How does a small protein hold on to a surface where greasy side chains sit right beside charged ones? That was the problem at this site on the ribonuclease VapC from Actinomycetes. Its helices offered leucine and alanine for nonpolar contact, mixed in with histidine, aspartate and arginine. A binder had to cover the nonpolar patches without leaving the polar groups stripped of water and unpaired.

Here is the target sequence: MTDSTYLPDVNVLFAAHVTGHPHHDVALSWLRLTSRYATCGTTEHGMIRLLSNPAANPDVTTAQAMTALTALRSRRQHTFWRDDTSLAEPLVDTTRMVGHKQVTDFHLLNLAAHYNGVLVTLDGKLERALSPADRKHILTLQP

The starting design was a minibinder of 73 residues: EFLLFLLILQVLDGGENAQIDPEIFEEVKKEMSAEEVKKFLEKFLKDVKDLSDEERKAVRKFIKRLEKDIKKQ

Structure prediction before any mutation:
């Protein structure tokens, strides 16, 4: 676990940055204590959009969300992964993808597999949907 | 309040060697009163349970410094 690089999904990043979120404590603790984590274009883009979405987070502007991303990227534990994989050439079993709402999840899982890392999520349904061989590439945070 | 949260994260990450972003620090001083900063701290420490005693002390020390700087304005 300590030798892996972890890719938090957008919801983990959001929960860690929103003090009122039901999973704030587990997500923040994970982010603070992880030794190596990655962001990619997809998760950075999603983080800014979700943090600054007035329906989800009315007190945070786009400029403030970008400040949070800059701080996240500046930590010594951080690395950047390019979104240089395609679900058309999967490293994971995409026949387990249930519907359109899981497409980003499977992209991130596939990317984590490519970088020999681990996708971190709050969604236990995703992990349960995966083949046993692919579960080594996912970690579901428990509240 | 969000910017203050970001400052607190910098304190938690760096401990004694925390590298505080001066642009965020100045913006918080413009946006918040000393009383608002104190209220946010107490809510944060109540809600976030996974902090060590040393981490809590570091955050409290930082907040006292910030309160003093706000009052000097």
């Amino acid at each position: 676990m300590t030798d892996s690089t972890y890719l938090p999904d957008v919801n983990v990043l959001f929960a860690a940055h929103v003090t009122g979120h039901p999973h704030h404590d587990v997500a923040l603790s994970w982010l603070r204590l992880t030794s190596r984590y990655a962001t990619c274009g997809t998760t950075e883009h999603g983080m800014i959009r979700l943090l600054s979405n007035p329906a989800a987070n009315p007190d945070v502007t786009t400029a403030q969300a970008m400040t949070a991303l800059t701080a996240l990227r500046s930590r010594r534990q951080h690395t950047f992964w390019r979104d240089d994989t395609s679900l058309a050439e999967p490293l994971v079993d995409t026949t387990r993808m249930v519907g359109h709402k899981q497409v980003t999840d499977f992209h991130l899982l596939n990317l984590a597999a490519h970088y020999n890392g681990v996708l971190v999520t709050l969604d236990g349904k995703l992990e349960r949907a995966l083949s046993p061989a692919d579960r080594k590439h996912i970690l579901t945070l428990q509240p | 309040e969000f910017l203050l949260f970001l400052l607190i994260l910098q304190v938690l990450d760096g401990g004694e060697n925390a590298q505080i972003d001066p642009e965020i620090f100045e913006e918080v001083k413009k946006e918040m009163s000393a009383e608002e900063v104190k209220k946010f701290l107490e809510k944060f420490l109540k809600d976030v349970k996974d902090l060590s005693d040393e981490e809590r002390k570091a955050v409290r020390k930082f907040i006292k410094r910030l309160e003093k700087d706000i009052k000097k304005q």

All the structures were modeled, and the effects on binding are computed estimates that have not been tested by experiment.

At the start, the binder's first helix laid Phe2, Leu3, Phe5, Leu6, Leu9 and Leu12 against the target, while its Asp13 and Glu55 formed salt bridges with target Arg75 and Arg32, respectively. A script chose the mutations, always in the binder. Each trial was made on the best design so far, the template, and compared with it. Only a variant that did better was carried forward.

The first trial, L6K+E55Q, was predicted to be very damaging, and the model could no longer place the binder reliably. Leu6 had rested on target Ala68, a small nonpolar surface with nothing to offer a lysine's charge. Glutamine at 55 removed the charge that had paired with target Arg32. Either change could have been responsible.

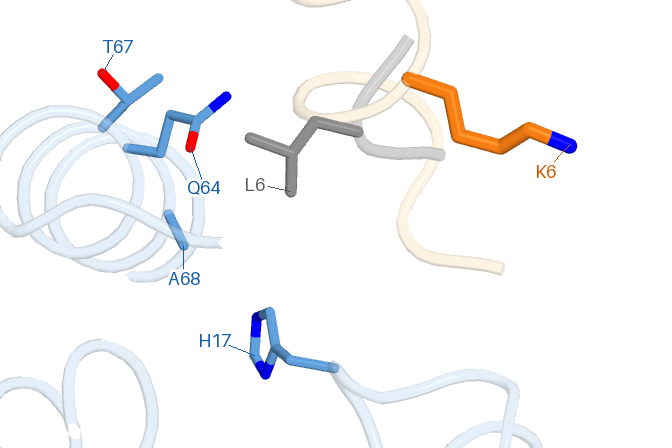
L6K near target His17, Gln64, Thr67 and Ala68, with the old side chain gray, the new one orange and target residues blue. Dashes in these pictures mark polar contacts in a single prediction; the text follows the consensus of the predictions, so the two can differ.

With L12I+L51I, predicted binding was sharply reduced. The binder's Leu12 had leaned on target Arg32, which its Leu51 only grazed, and the variant found no dependable position. Isoleucine is just as greasy as leucine but branches closer to the backbone, so shape may have mattered at one or both positions.

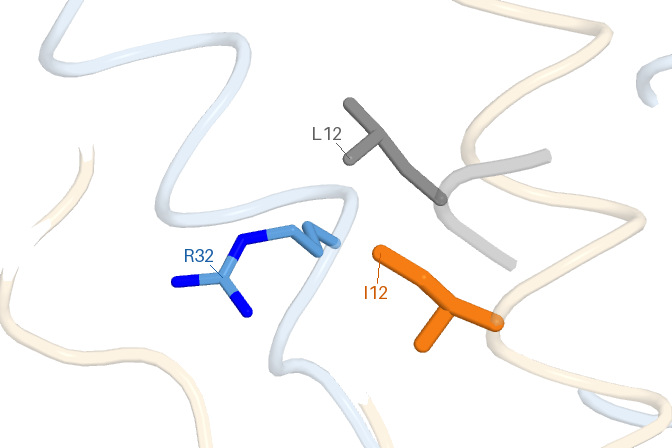
L12I beside target Arg32.

F5V+V48H was expected to be a much weaker binder, with no clear docking arrangement. Phe5 had spread across target His17, Thr19, His24 and Leu28, a span that valine could hardly cover. Meanwhile, histidine put a polar ring where Val48 had met the same target leucine. Both changes plausibly took nonpolar cover away from it.

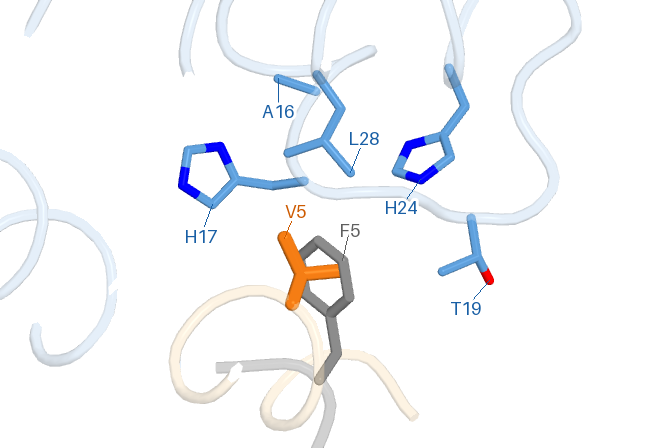
F5V with target His17, Thr19, His24 and Leu28.

Next came F5W+L9I, which was predicted to bind far more weakly. Phe5 and Leu9 had both touched target Leu28, and the placement of the new pair was uncertain. Tryptophan may have been too bulky, or isoleucine the wrong shape for its stretch of helix; the trial could not separate them.

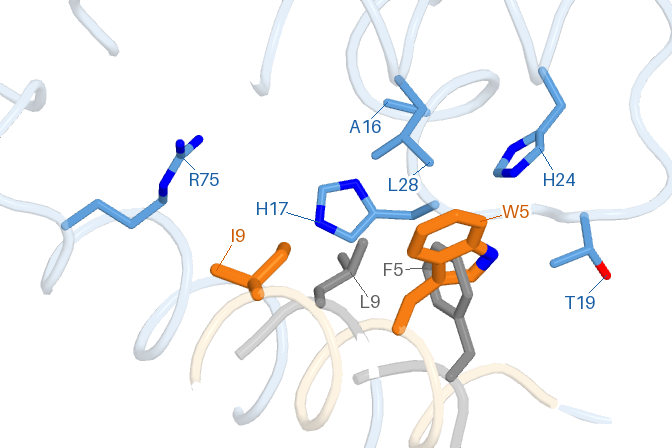
F5W+L9I with target His17, His24, Leu28 and Arg75.

F2L improved predicted binding and became the template. Leucine kept the partners of the phenylalanine: target His17, Val60, Gln64 and Ala68. Elsewhere, the binder's Leu3 reached target Thr67, its Phe40 reached Thr19, and its Asp50 gained a backbone hydrogen bond with Arg32. Leu9 slipped off target Leu28, and Asp13 lost its close packing with target Arg75 but kept the salt bridge. Perhaps the smaller side chain let the whole binder settle a little differently.

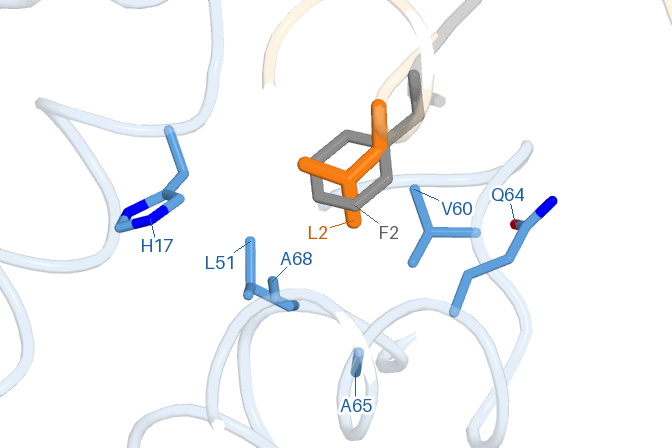
F2L among target His17, Val60, Gln64 and Ala68.

On this template, K49P+D50S was predicted to be strongly damaging, and the binding geometry became unreliable. Both residues lay in a binder loop, where Lys49 brushed target Asp25 and Asp50 made hydrogen bonds with target Ser29 and Arg32. Proline restricts the backbone and serine removes a charge, so there were two possible explanations.

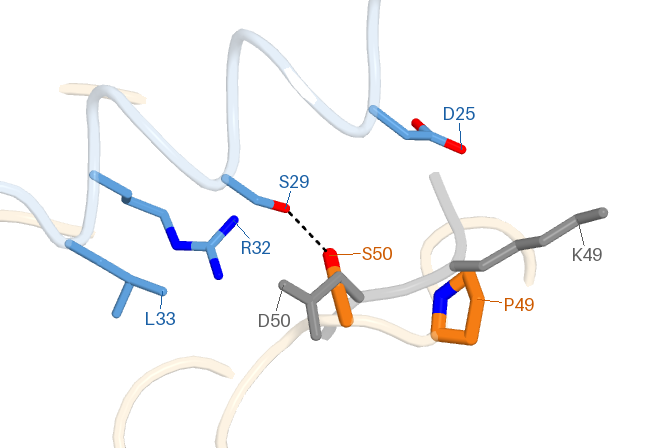
K49P+D50S near target Asp25, Ser29 and Arg32.

L2V was expected to be a far weaker binder, and it had no well-defined position on the target. Leu2 had reached target His17, Val60, Gln64 and Ala68. Valine is a carbon shorter and less comfortable in a helix, so it probably could not fill that space. Smaller was evidently useful only up to a point.

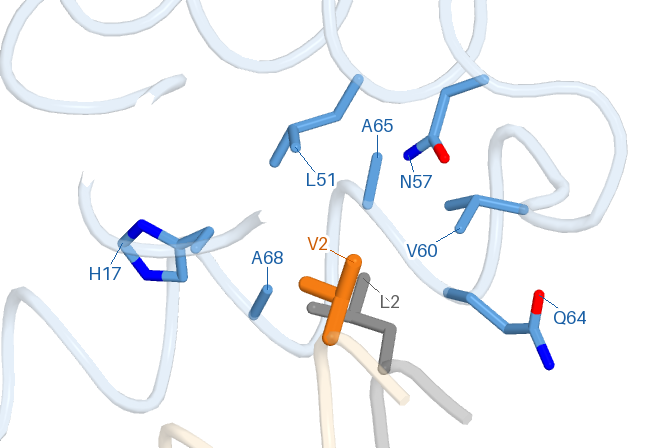
L2V among target His17, Val60, Gln64 and Ala68.

Predicted binding was greatly reduced by L12E+K49T, which left the docking unresolved. A glutamate near target Arg32 might sound attractive, but Leu12 had offered that arginine a nonpolar surface, and opposite charges pair well only with suitable geometry. Threonine could also have disturbed the binder loop beside target Asp25.

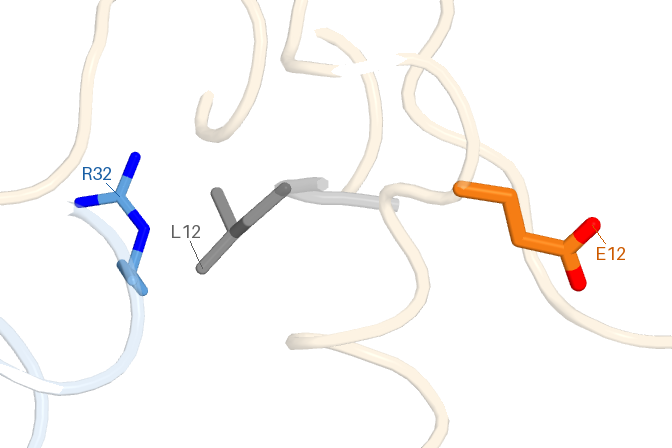
L12E beside target Arg32, with the variant overlaid on the earlier design's pose.

The single mutation E1M was predicted to be highly damaging. Glu1, at the binder's very tip, had made no lasting contact with the target, yet the variant could not be placed with confidence. The contacts did not explain this result.

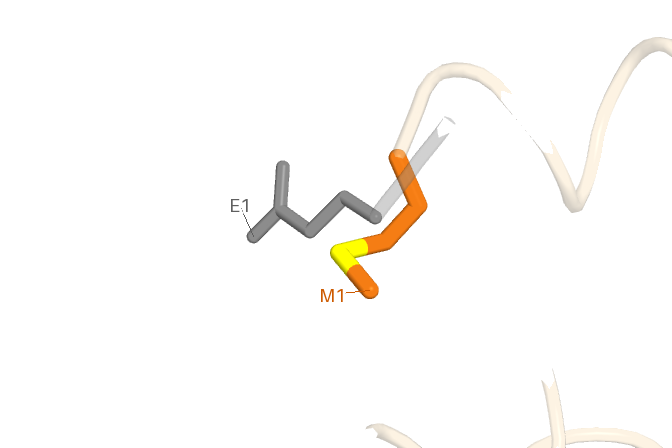
E1M, with no target residue near enough to be drawn.

L2F+E55D was predicted to bind much more weakly, without a convincing arrangement on the target. It restored the phenylalanine beside target His17 and Val60, undoing the earlier gain, and shortened the acid that paired with target Arg32. Since the starting design had docked with Phe2, the aspartate probably contributed, at least in this setting.

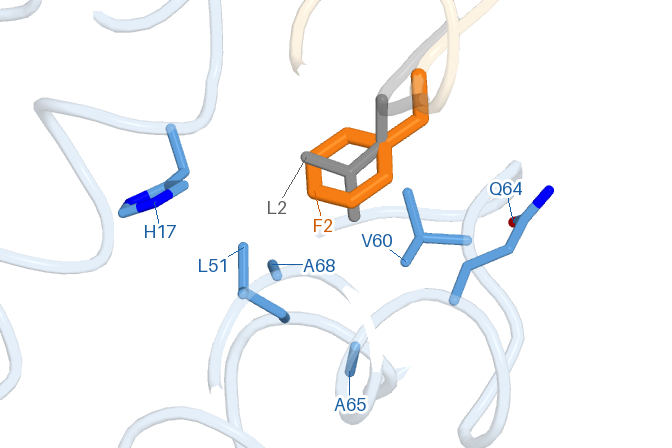
L2F among target His17, Val60, Gln64 and Ala68.

K49P, this time alone, was expected to make a much weaker binder. Lys49 had only skimmed target Asp25, so there was little direct contact to lose, but the model no longer settled on a complex. A likely reading was that the loop could not accommodate proline's rigid ring. That mutation could have accounted for the earlier K49P+D50S result by itself.

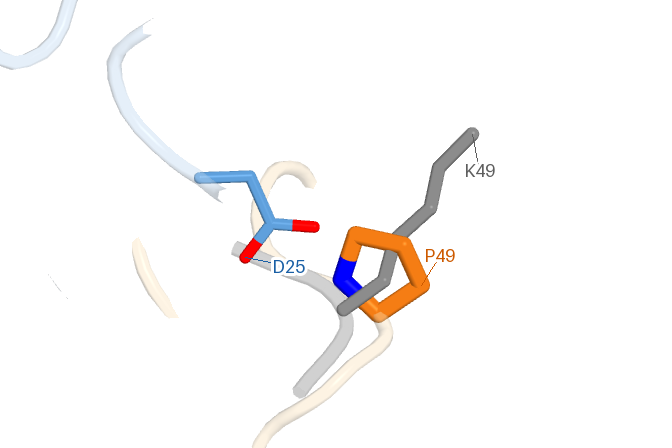
K49P near target Asp25, superimposed on the earlier design's pose.

For F44N+E55Y, predicted binding was heavily reduced, and no trustworthy complex emerged. Phe44, in the binder's third helix, had covered target Leu28, a job poorly suited to a small, polar asparagine. Tyrosine at 55 could not reproduce the salt bridge with target Arg32. A nonpolar contact and a charge pair were thus put at risk together.

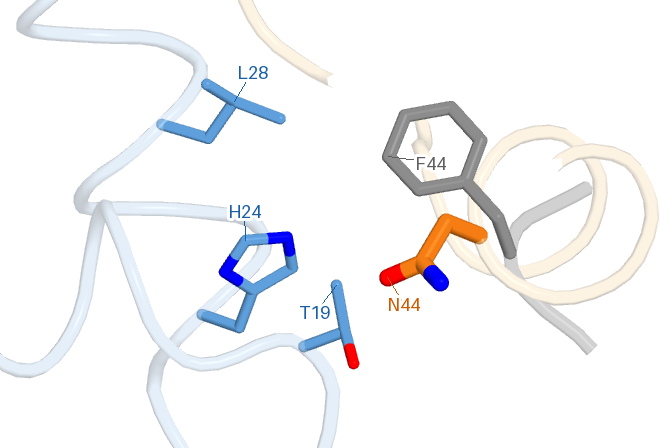
F44N with target Thr19, His24 and Leu28, laid over the earlier design's pose.

L3H+D50H was predicted to be severely damaging and left the binder's position in doubt. Leu3 had lain against target Gln64 and Thr67, while Asp50 had hydrogen-bonded with target Ser29 and Arg32. Histidine may have been too polar for the first position, too bulky for the second, or both.

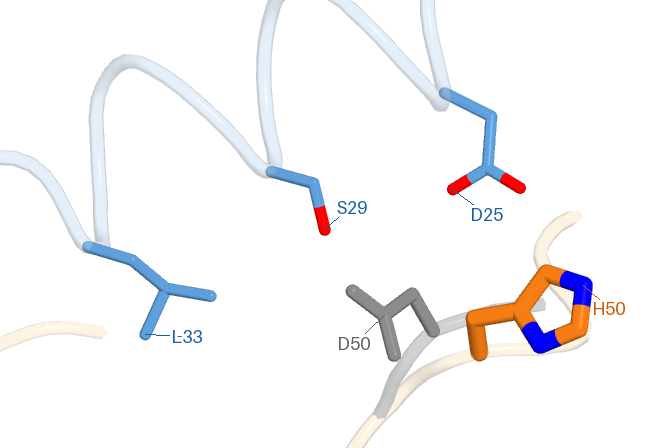
D50H near target Asp25 and Ser29, overlaid on the earlier design's pose.

D13I was predicted to bind far more weakly, again without a credible placement. Asp13 had formed the salt bridge with target Arg75, and isoleucine has no charge with which to answer an arginine. Because this mutation came alone, it was good evidence that the acid mattered.

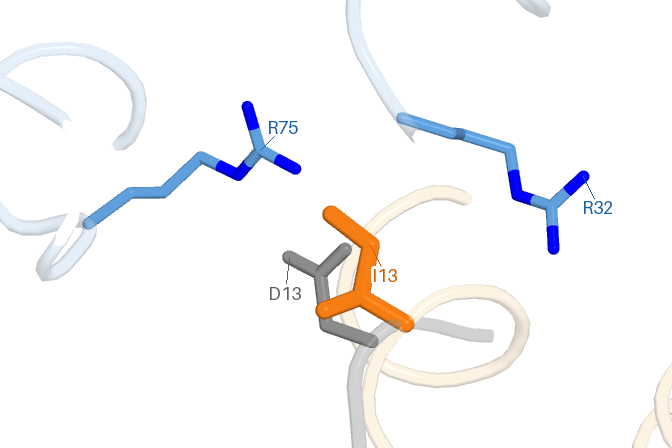
D13I with target Arg32 and Arg75, superimposed on the earlier design's pose.

L9F+F25Y was expected to be a stronger binder and became the template. Leu9 had by now touched only target Arg32, whereas phenylalanine extended across target Leu28, Leu31, Arg32 and Arg75. A broad aromatic ring suits such a patch, since it can cover leucines and lie against arginine side chains. The binder's residue 25 made no persistent target contact before or after. Phe9 was therefore the likelier cause, although it was not tested alone.

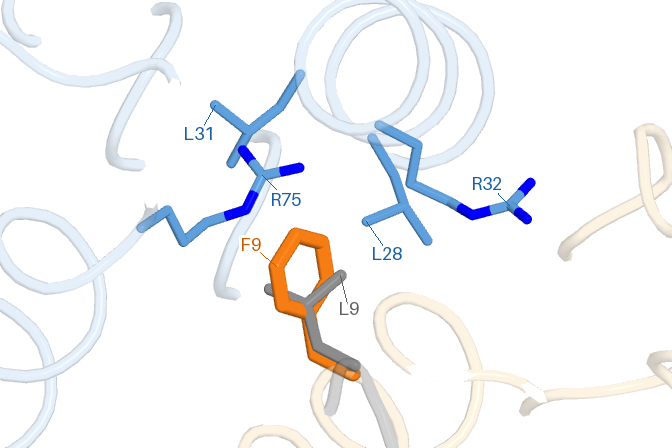
L9F with target Leu28, Leu31, Arg32 and Arg75.

Predicted binding was drastically reduced with D50L+E55P, whose mode of binding remained undefined. Leucine lacked a polar side chain to continue the hydrogen bond from Asp50 to target Ser29. Proline removed the charge facing target Arg32 and may also have distorted the binder's fourth helix.

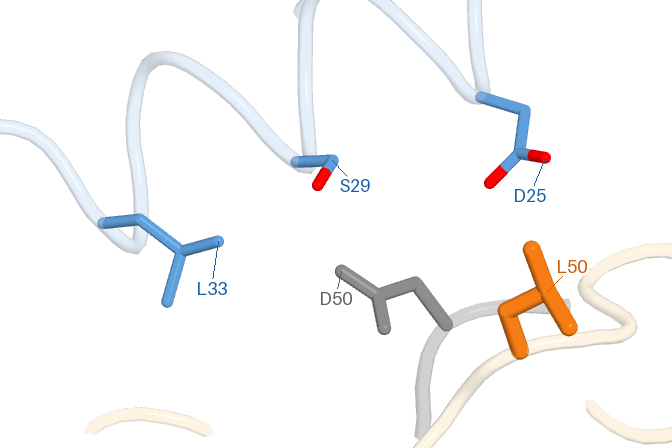
D50L near target Asp25 and Ser29, laid over the earlier design's pose.

K49P, tried on the newer template, was predicted to be very damaging here too, with no reliable docking. Lys49 now had a backbone hydrogen bond with target Asp25. Proline lacks an amide hydrogen and might have broken that bond, but it had also been harmful before the bond appeared. A restriction on the loop's shape fitted both cases.

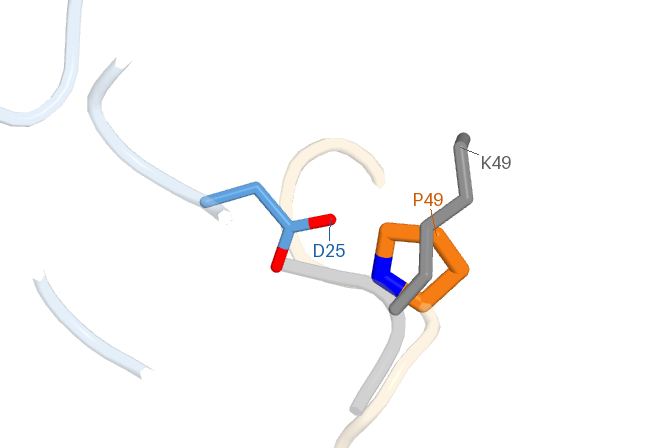
K49P beside target Asp25, overlaid on the earlier design's pose.

D47E+D50S was predicted to bind more tightly and became the template. Asp47, in the binder's third helix, had scarcely reached target Thr19 and Asp25; the longer glutamate settled against the target loop at Thr19 and Gly20. Ser50 gave up the bonds with target Ser29 and Arg32 and formed one with target Asp25. A neutral hydroxyl plausibly suited that acidic neighbor better than another acid did, but the gain belonged to the pair.

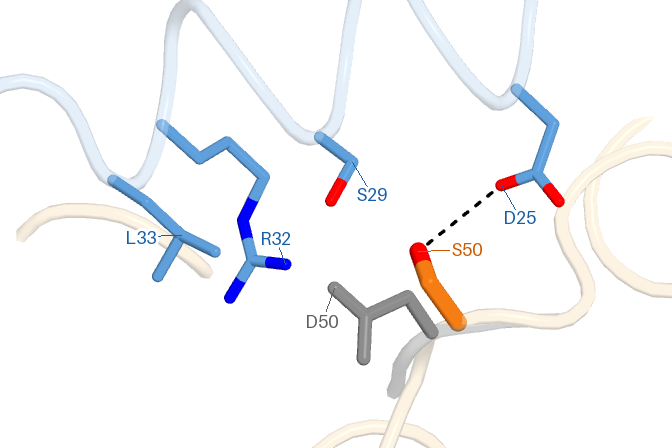
D50S with target Asp25, Ser29 and Arg32.

F5V+E55D was expected to be a much weaker binder, although its contacts could still be read. Val5 kept target His17 but lost His24 and Leu28, which the phenylalanine had covered. The binder's Phe44 also left target Thr19, while its Leu12 gained a backbone hydrogen bond with target Arg32. Asp55 preserved the salt bridge with that arginine, so the missing ring looked like the larger problem, though neither mutation was isolated.

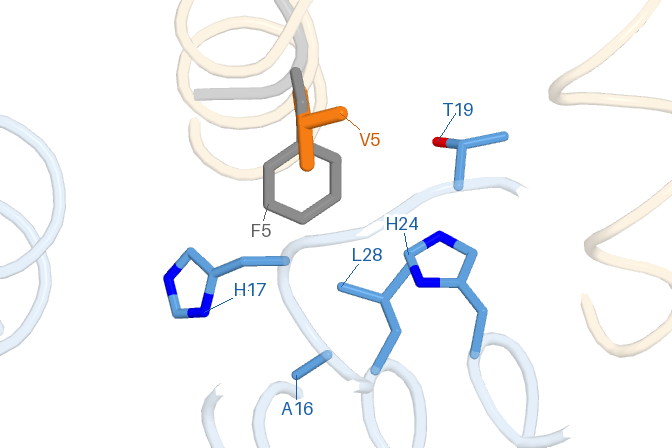
F5V with target His17, His24 and Leu28.

The best design overall carried F2L+L9F+F25Y+D47E+D50S. It was expected to be a much stronger binder than the starting design, and its interface was modeled with confidence.

Here is its sequence: ELLLFLLIFQVLDGGENAQIDPEIYEEVKKEMSAEEVKKFLEKFLKEVKSLSDEERKAVRKFIKRLEKDIKKQ

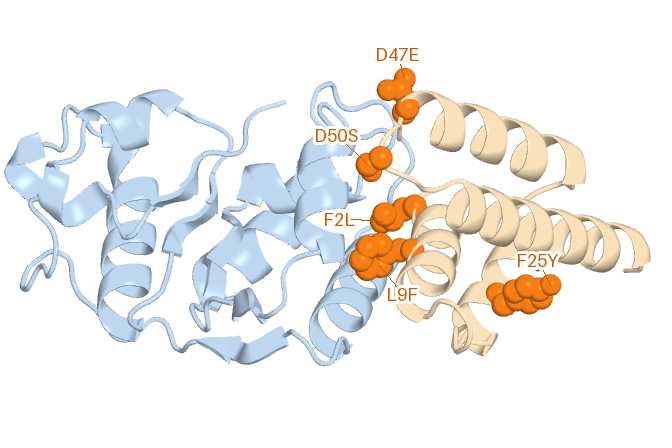
The final complex, with the target pale blue, the binder pale orange and the side chains that differ from the start as orange spheres.

So what did this target want? The predictions favored a first helix with nonpolar side chains of well-matched size. Leucine at binder position 2, facing target His17, Val60, Gln64 and Ala68, did better than phenylalanine or valine. Phenylalanines at 5 and 9 covered the region around target Leu28, supported by the binder's Phe44 and Val48. Leucines at 3, 6 and 12 completed the surface, though the evidence for them came only from paired mutations.

Around that surface, the predictions favored acids at binder positions 13 and 55, opposite target Arg75 and Arg32, respectively. They also favored glutamate at 47 together with serine at 50, reaching the target's Thr19 loop and Asp25. The clearest things to avoid were proline at 49, valine at 2, isoleucine in place of Asp13 and, for reasons unexplained, methionine at 1. More tentatively, the predictions argued against shrinking Phe5 or putting polar side chains on the nonpolar face.